Edits to a nanobody against a flavodoxin-like domain-containing protein

Target, a flavodoxin-like domain-containing protein from Pseudomonadota: MKLAILVGTMTGTAQLCAQEIELALDGDGVQVETLMMDKLHPSVFARRERVYLICTSTYGQGDVPDNAKAFYQALCSERPGLGGVRYGVFGLGDRTYVETFNFGGKRFDDILSELGAERIGERYTHDASSGTLPEELAVEWARKWLEKVRERLSQPA

Starting nanobody, numbered sequentially along the chain: QVQLVETGGGLVQAGGSLRLSCAASGNISDIYSSGWFRQAPGKQRELVAAIFGDDFIYYADSVKGRFTISRDNTKGSVYLQMNSLKPEDTAVYYCAAYVLDDDGRLIRYWGRGTQVTVSS

The predicted pose of the binder on its target:
């Protein structure tokens, strides 16, 4: 199985989470790679044989992070067909921004599903105001999410 | 291609200090971020500290206020100043560097590790 973690981050927290997920999941028949959104174009999804994990923070009052803006805007403007793409979302946010909580992850979830991609499992929404360390929770969540991925991939297309 | 070599480990009494150094060679201009991990006997390797660009530094809760990560961009060196050491800090400490390639891949390189032993 191949997994690509696509990272949007301002301060490195989402990168940290992605690195911990990769360290925990890579091996035993799973090939994990981490891609920083700064260099990505929607053509990254052309490889249908891999599953994607969106690992992203939220900037300001609900924007995608700076390194994710060009990638997100290209998805919205070019609107490639993403049929057969499978993904999950690990989002970071802060509940003190009530109306825009976790919108960084939500924006990617919305555009990917609109373009025909299938989300596996629920979107994870981390709350920085909770005092919990997202990198520790990221690994626990990702292990459970990977089980859902394996279950989904065992089903007919 | 990046090679990493850790130095500065050793035996120290509880409450003491050590300074770990990580020397990088090869395509060091491509290093995107750096960090220190540790692995105690019978435990999983854990992240201790990381530095992302110039502005963001992460510390594990168990080392906050006692450890300081820093970087010399001129030499491509990364350091870990470890103060107020405790026996539970005993581990092999590994330097890690992350290189961002032209395709956006974040590729991790490990050092060989340096042993830190804190006696009570």
């Amino acid at each position: 199985m191949k997994l690509a973690i696509l990272v949007g981050t301002m301060t490195g927290t989402a990168q940290l989470c992605a690195q911990e997920i990769e360290l925990a999941l890579d091996g035993d028949g799973v090939q994990v790679e981490t891609l920083m959104m700064d260099k990505l174009h929607p053509s990254v999804f052309a490889r249908r044989e891999r599953v994607y994990l969106i690992c992203t923070s939220t900037y300001g009052q609900g924007d995608v992070p700076d390194n994710a803006k060009a990638f997100y805007q290209a998805l919205c403007s070019e609107r490639p067909g993403l049929g057969g793409v499978r993904y999950g979302v690990f989002g970071l946010g802060d509940r003190t921004y009530v109306e825009t909580f976790n919108f960084g992850g939500k924006r990617f979830d919305d555009i990917l599903s609109e373009l025909g991609a299938e989300r596996i499992g629920e979107r994870y929404t981390h709350d920085a105001s909770s005092g919990t360390l997202p990198e520790e929770l990221a690994v626990e969540w990702a292990r459970k999410w990977l089980e859902k991925v394996r279950e989904r991939l065992s089903q007919p297309a | 291609q990046v090679q990493l070599v850790e130095t500065g480990g050793g035996l120290v009494q509880a409450g003491g200090s050590l300074r770990l150094s990580c020397a990088a060679s090869g395509n060091i201009s491509d290093i995107y971020s750096s960090g220190w991990f540790r692995q105690a006997p019978g435990k999983q390797r854990e992240l201790v500290a990381a530095i992302f660009g110039d502005d963001f530094i992460y510390y594990a809760d168990s080392v906050k206020g006692r450890f300081t990560i820093s970087r010399d961009n001129t030499k491509g060196s990364v350091y870990l100043q470890m103060n107020s050491l405790k026996p539970e800090d005993t581990a092999v400490y590994y330097c890690a560097a992350y290189v961002l390639d032209d395709d956006g891949r974040l590729i991790r390189y490990w050092g060989r590790g340096t042993q830190v032993t804190v006696s009570s």

All structures and binding effects here are computed, not measured, and may be mistaken.

(1) The edit p.Asp103Thr replaces a binder CDR3 residue that grazes target Leu35 and Leu40. Swapped into the starting design, it is predicted to leave binding about the same. Thr103 only brushes those residues and target Lys39, suggesting a peripheral position, and binder Arg105 stops resting on Leu35. The starting design remains the current lead.

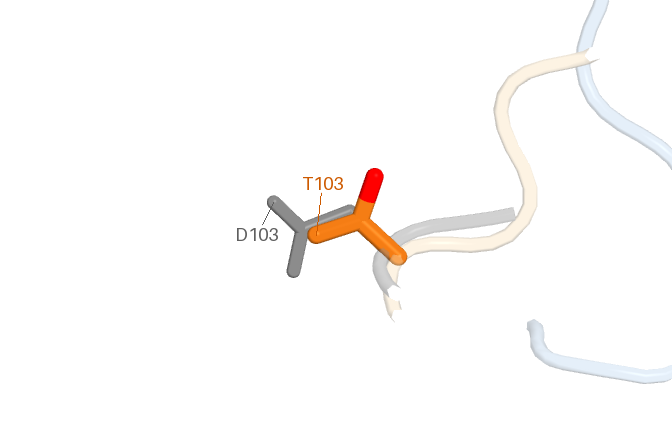
The p.Asp103Thr site, with the old side chain gray and the new one orange; target residues, blue in close-ups, are too distant to be drawn here. In every panel, a dashed line is a polar contact in that particular model; the text goes by what most predictions agree on, which may be fewer bonds.

(2) In p.Tyr32Asp/p.Asp54Ser/p.Asp102Ser, the outgoing Tyr32 (CDR1) lies against target Gln15 and Met36 and hydrogen-bonds to Asp38. Asp54 (CDR2) has no stable contact, and Asp102 (CDR3) skims target Lys39. The predicted binding verdict is favorable, and this candidate becomes the current lead. Asp32 hydrogen-bonds to target Gln15 and Ser54 to the backbone of target Thr11, while binder Ser33 switches its bond from Gln15 to Gln19. These polar contacts may explain the gain, but no edit is isolated.

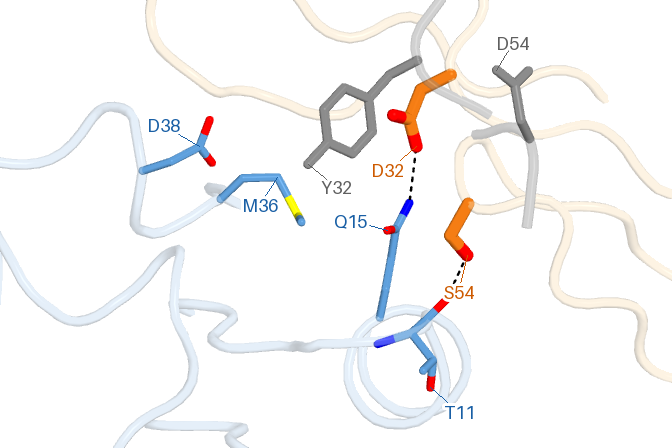
The edits p.Tyr32Asp/p.Asp54Ser, with target Thr11, Gln15, Met36 and Asp38.

(3) The edit p.Ser102Ile changes a serine in faint contact with target Lys39. The binder ends up with about the same predicted binding, and the current lead stands. Ile102 touches Lys39 just as lightly, so its hydrophobic bulk probably has little to bury against. Binder Ser33 loses its bond to target Gln19.

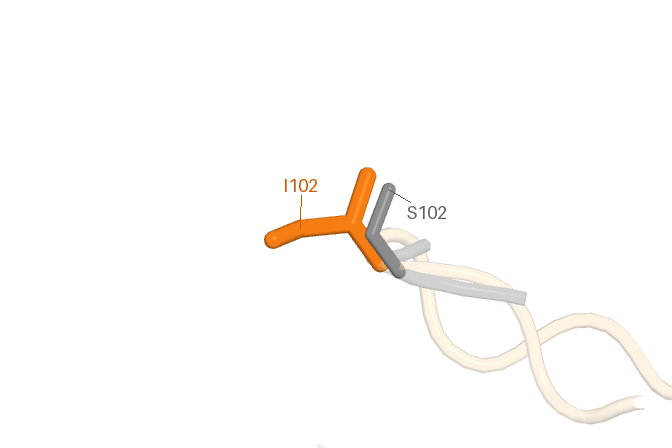
The p.Ser102Ile site, with no target residue near enough to draw.

(4) In p.Tyr58Leu/p.Leu100Thr, the original Tyr58 (CDR2) rests on target Leu16 and Glu135, hydrogen-bonding to the latter, and Leu100 (CDR3) meets target Met36. Introduced into the current lead, the pair severely impairs predicted binding and is dropped. The binder cannot be placed reliably, so its new contacts are unknown. Reduced hydrophobic packing at either site could be responsible.

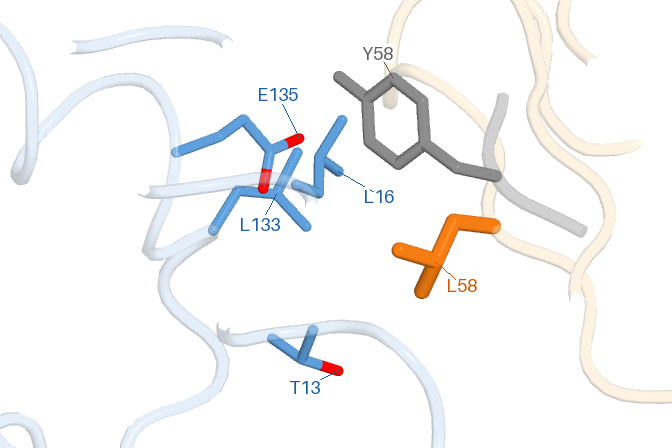
The edit p.Tyr58Leu, with target Thr13, Leu16, Leu133 and Glu135.

(5) The CDR3 candidate p.Tyr98Glu/p.Ser102Thr replaces a ring lying on target Gln19 and a serine grazing target Lys39. The computed verdict is strongly unfavorable, and neither edit is kept. No dependable bound arrangement emerges. Since position 102 tolerates isoleucine, trading the ring for a charge is the likelier cause, though it is not tested alone.

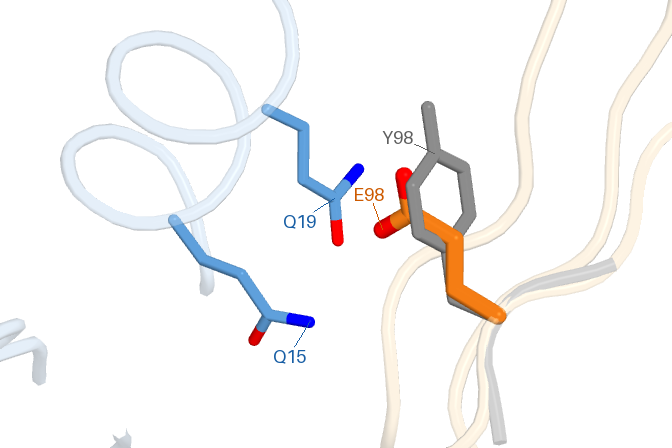
The edit p.Tyr98Glu laid onto the earlier design's pose, with target Gln15 and Gln19.

(6) In p.Asp55Gly/p.Asp103Thr, Asp55 (CDR2) has no lasting target contact, and Asp103 brushes target Leu35, Lys39 and Leu40. This candidate is predicted to bind better and becomes the current lead. Contacts at both sites are unchanged and do not explain the gain. The neutral result of candidate 1 points toward Gly55, although the background differs.

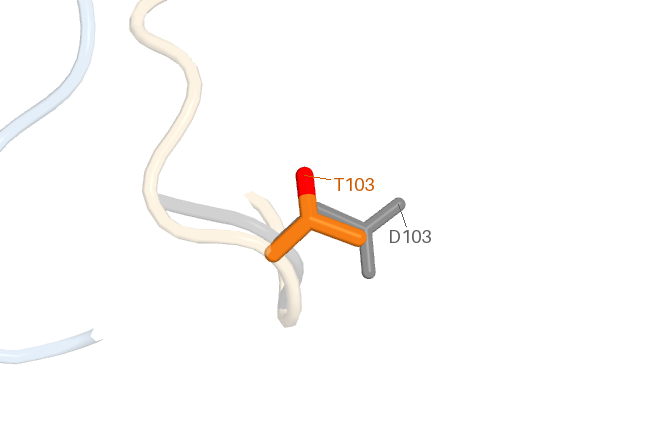
The p.Asp103Thr site, with no target residue within drawing range.

(7) The edits p.Ser34Asn/p.Gly53Lys alter CDR1 and CDR2 residues that do not consistently reach the target. Swapped into the current lead, they boost predicted binding and are carried forward. Neither Asn34 nor Lys53 gains a stable contact, so the contacts offer no explanation.

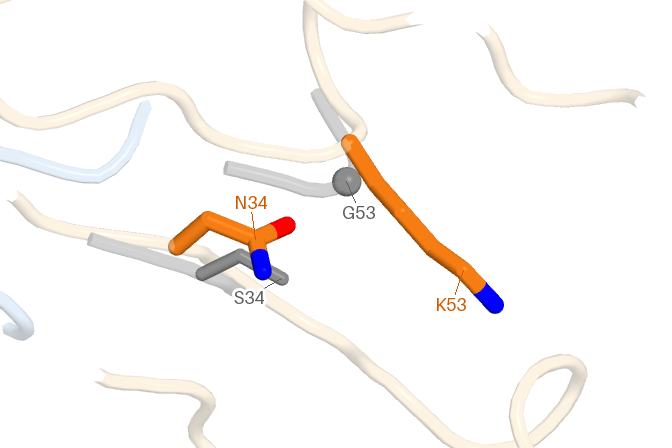
The p.Ser34Asn/p.Gly53Lys sites, with no target residue near enough to draw.

(8) In p.Ser33Thr/p.Tyr98Ser/p.Arg108Tyr, Ser33 hydrogen-bonds to target Gln19 and Tyr98 leans on it, while Arg108 (CDR3) forms a salt bridge with target Glu22 and lies against Leu23. The modelled verdict is strongly unfavorable, and the current lead stays. The complex is too uncertain to assign contacts. Losing the ring, as in candidate 5, or the charge pair may matter, but the three edits cannot be separated.

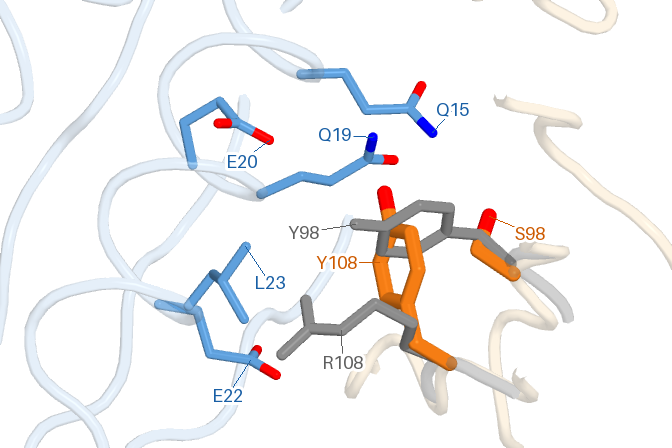
The edits p.Tyr98Ser/p.Arg108Tyr laid onto the earlier design's pose, with target Gln15, Gln19, Glu20, Glu22 and Leu23.

(9) In p.Phe52Leu/p.Gly104Asp, Phe52 (CDR2) covers target Gly12, Gln15 and Leu16, and Gly104 (CDR3) shares a backbone hydrogen bond with target Met36. The binder ends up with worse predicted binding, so both edits are discarded. Leu52 keeps the same partners, and Asp104 keeps the backbone bond, adding packing against target Met36 and Lys39 and a bond to the Lys39 backbone. Binder Tyr58 loses its bond to target Glu135. The added contacts may not offset a smaller side chain at 52 or the loss of glycine's flexibility.

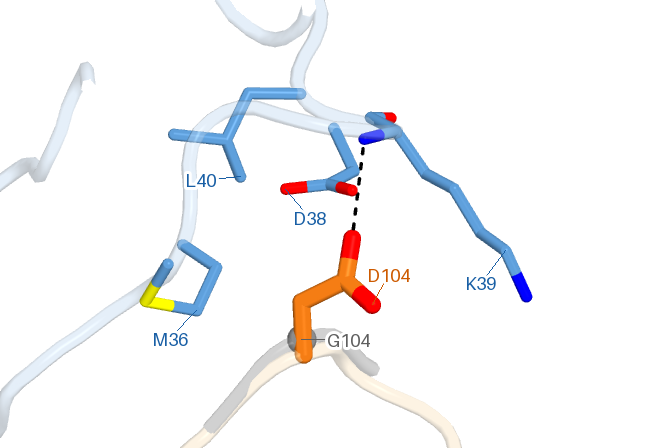
The edit p.Gly104Asp, with target Met36, Asp38, Lys39 and Leu40.

(10) The edit p.Leu106Glu replaces a CDR3 leucine that nestles among target Gln15, Thr34 and Met36 and bonds backbone to backbone with Thr34. Placed in the current lead, it greatly impairs predicted binding and is not retained. No trustworthy placement results. A carboxylate probably sheds water at too high a cost to sit between the target's helix and strand.

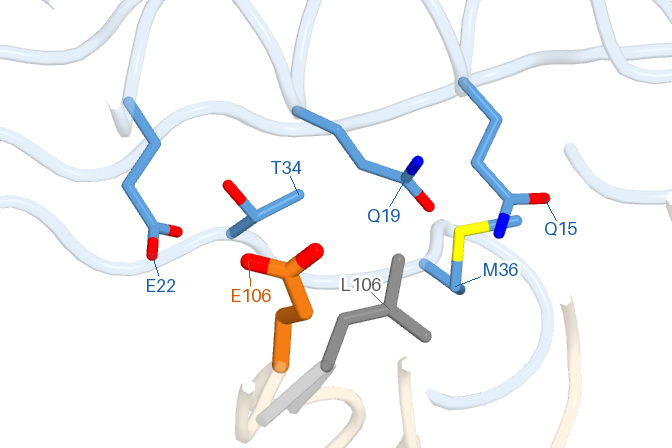
The edit p.Leu106Glu laid onto the earlier design's pose, with target Gln15, Gln19, Glu22, Thr34 and Met36.

(11) The candidate p.Phe52Thr/p.Tyr58Leu changes two CDR2 rings that share target Leu16, with Phe52 also covering Gly12 and Gln15 and Tyr58 engaging Glu135. The predicted verdict is strongly unfavorable, leaving the current lead in place. Thr52 merely skims target Thr11 and Gly12, while Leu58 still meets Leu16 and Glu135 but makes no hydrogen bond. Reduced aromatic cover of the helix is a plausible cause.

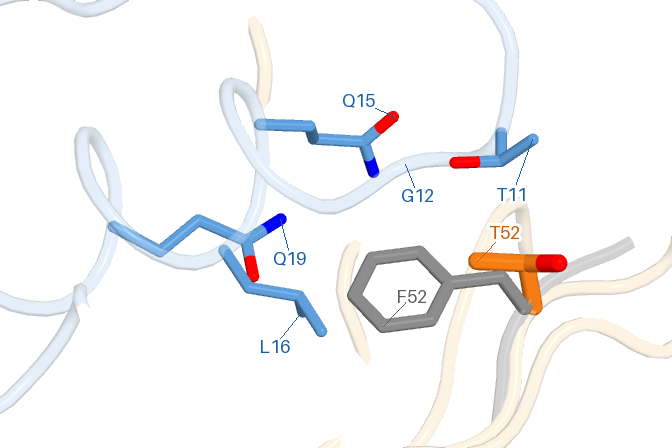
The edit p.Phe52Thr, with target Thr11, Gly12, Gln15, Leu16 and Gln19.

(12) The edit p.Ser33Asn changes the CDR1 serine bonded to target Gln19. This candidate is expected to bind better and becomes the current lead. Asn33 keeps that bond, and binder Ala50 now meets target Leu16. Binder Tyr58 moves its hydrogen bond from target Glu135 to Glu136, which also bonds to the backbone of binder Asp61. The longer amide side chain may let the binder settle more snugly.

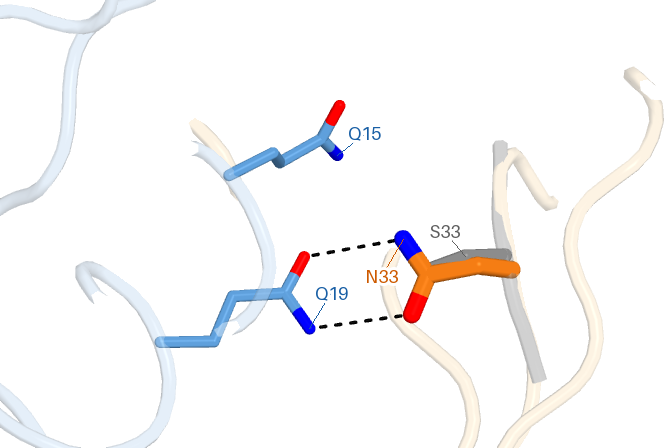
The edit p.Ser33Asn, with target Gln15 and Gln19.

(13) In p.Asp32Asn/p.Ser102Arg/p.Leu106Pro, Asp32 bonds to target Gln15 and Ser102 grazes target Lys39. Leu106 contacts target Gln15, Gln19, Thr34 and Met36 and pairs with the Thr34 backbone. Swapped into the current lead, the edits sharply impair computed binding and are dropped. The binder's position becomes uncertain. Proline lacks a backbone amide hydrogen and could disrupt both the pairing and leucine's packing, though the other edits may contribute.

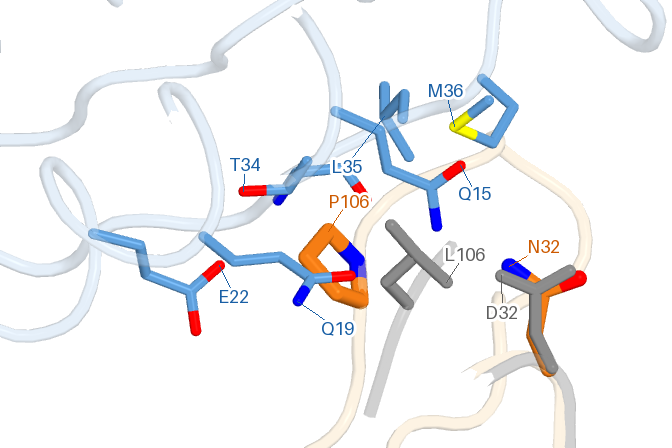
The edits p.Asp32Asn/p.Leu106Pro laid onto the earlier design's pose, with target residues including Gln15, Gln19, Thr34 and Met36.

(14) In p.Tyr58Trp/p.Thr103Val, Tyr58 rests on target Leu16 and Glu135 and bonds to Glu136, while Thr103 brushes target Lys39. The predicted verdict is neutral, and the current lead is kept. Trp58 preserves the packing without the bond, and Val103 stays peripheral. Given both Leu58 candidates, an aromatic ring may matter more here than the hydroxyl.

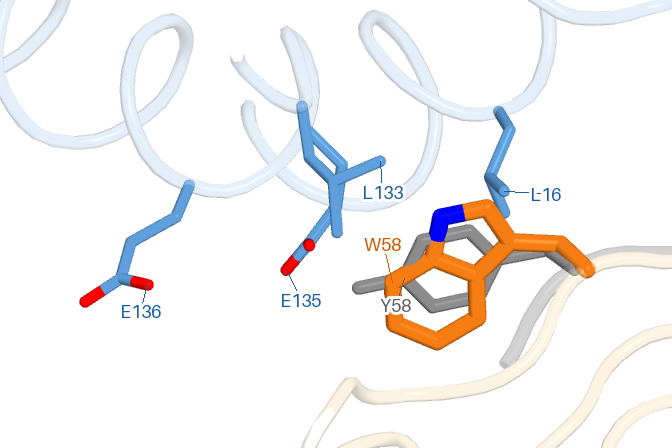
The edit p.Tyr58Trp, with target Leu16, Leu133, Glu135 and Glu136.

(15) The candidate p.Asp32Lys/p.Phe52Lys replaces the aspartate bonded to target Gln15 and the ring over target Gly12, Gln15 and Leu16. The binder ends up with far worse predicted binding, and neither edit is adopted. No reliable complex is obtained. Lysine probably substitutes poorly for a flat hydrophobic ring, and the charge reversal at 32 may add to the loss.

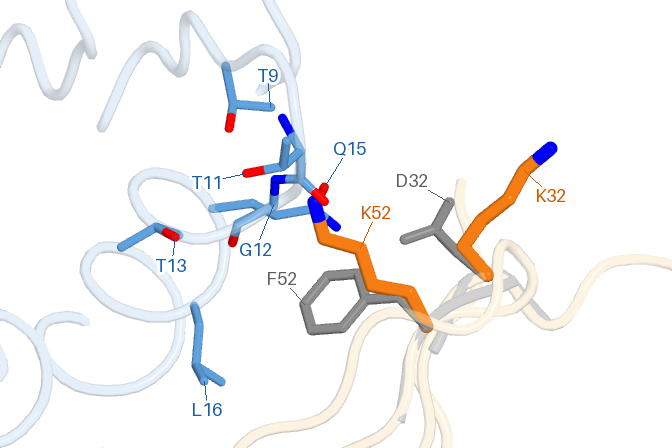
The edits p.Asp32Lys/p.Phe52Lys laid onto the earlier design's pose, with target residues including Thr11, Gly12, Gln15 and Leu16.

The best design overall is candidate 12, which has a confidently modelled interface and is predicted to bind far better than the start. It carries p.Tyr32Asp/p.Ser33Asn/p.Ser34Asn/p.Gly53Lys/p.Asp54Ser/p.Asp55Gly/p.Asp102Ser/p.Asp103Thr.

Final sequence: QVQLVETGGGLVQAGGSLRLSCAASGNISDIDNNGWFRQAPGKQRELVAAIFKSGFIYYADSVKGRFTISRDNTKGSVYLQMNSLKPEDTAVYYCAAYVLDSTGRLIRYWGRGTQVTVSS

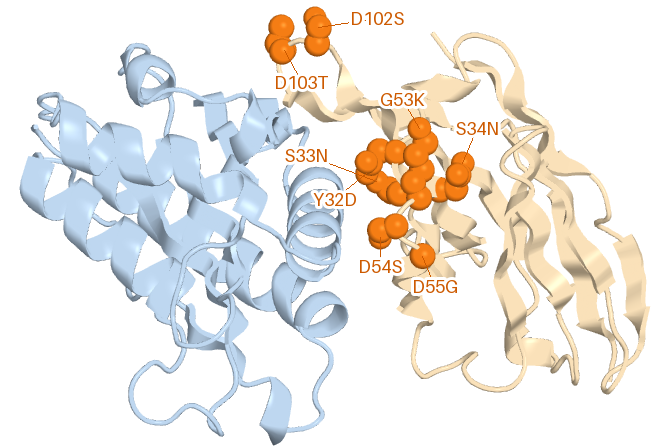
The final complex, with the target pale blue, the binder pale orange and side chains that differ from the start as orange spheres.

The predictions favor a binder that covers the target helix bearing Gln15, Leu16 and Gln19 with aromatic rings: Phe52, Phe56, Tyr98, and tyrosine or tryptophan at 58. Beside them, they favor compact polar residues, with Asp32, Asn33 and Ser54 bonding to target Gln15, Gln19 and the Thr11 backbone, respectively. In CDR3, Gly104 and Leu106 pair with the target strand at Met36 and Thr34, Leu100 and Leu106 supply hydrophobic packing, and Arg105 and Arg108 meet target Glu33 and Glu22. Binder positions 102 and 103 accept several side chains.

The predictions disfavor glutamate at 106 most directly. From combined edits, they also argue against proline there and non-aromatic residues at 52, 58 or 98. Phe56 and Arg105 are never edited, so their roles rest on modelled contacts alone.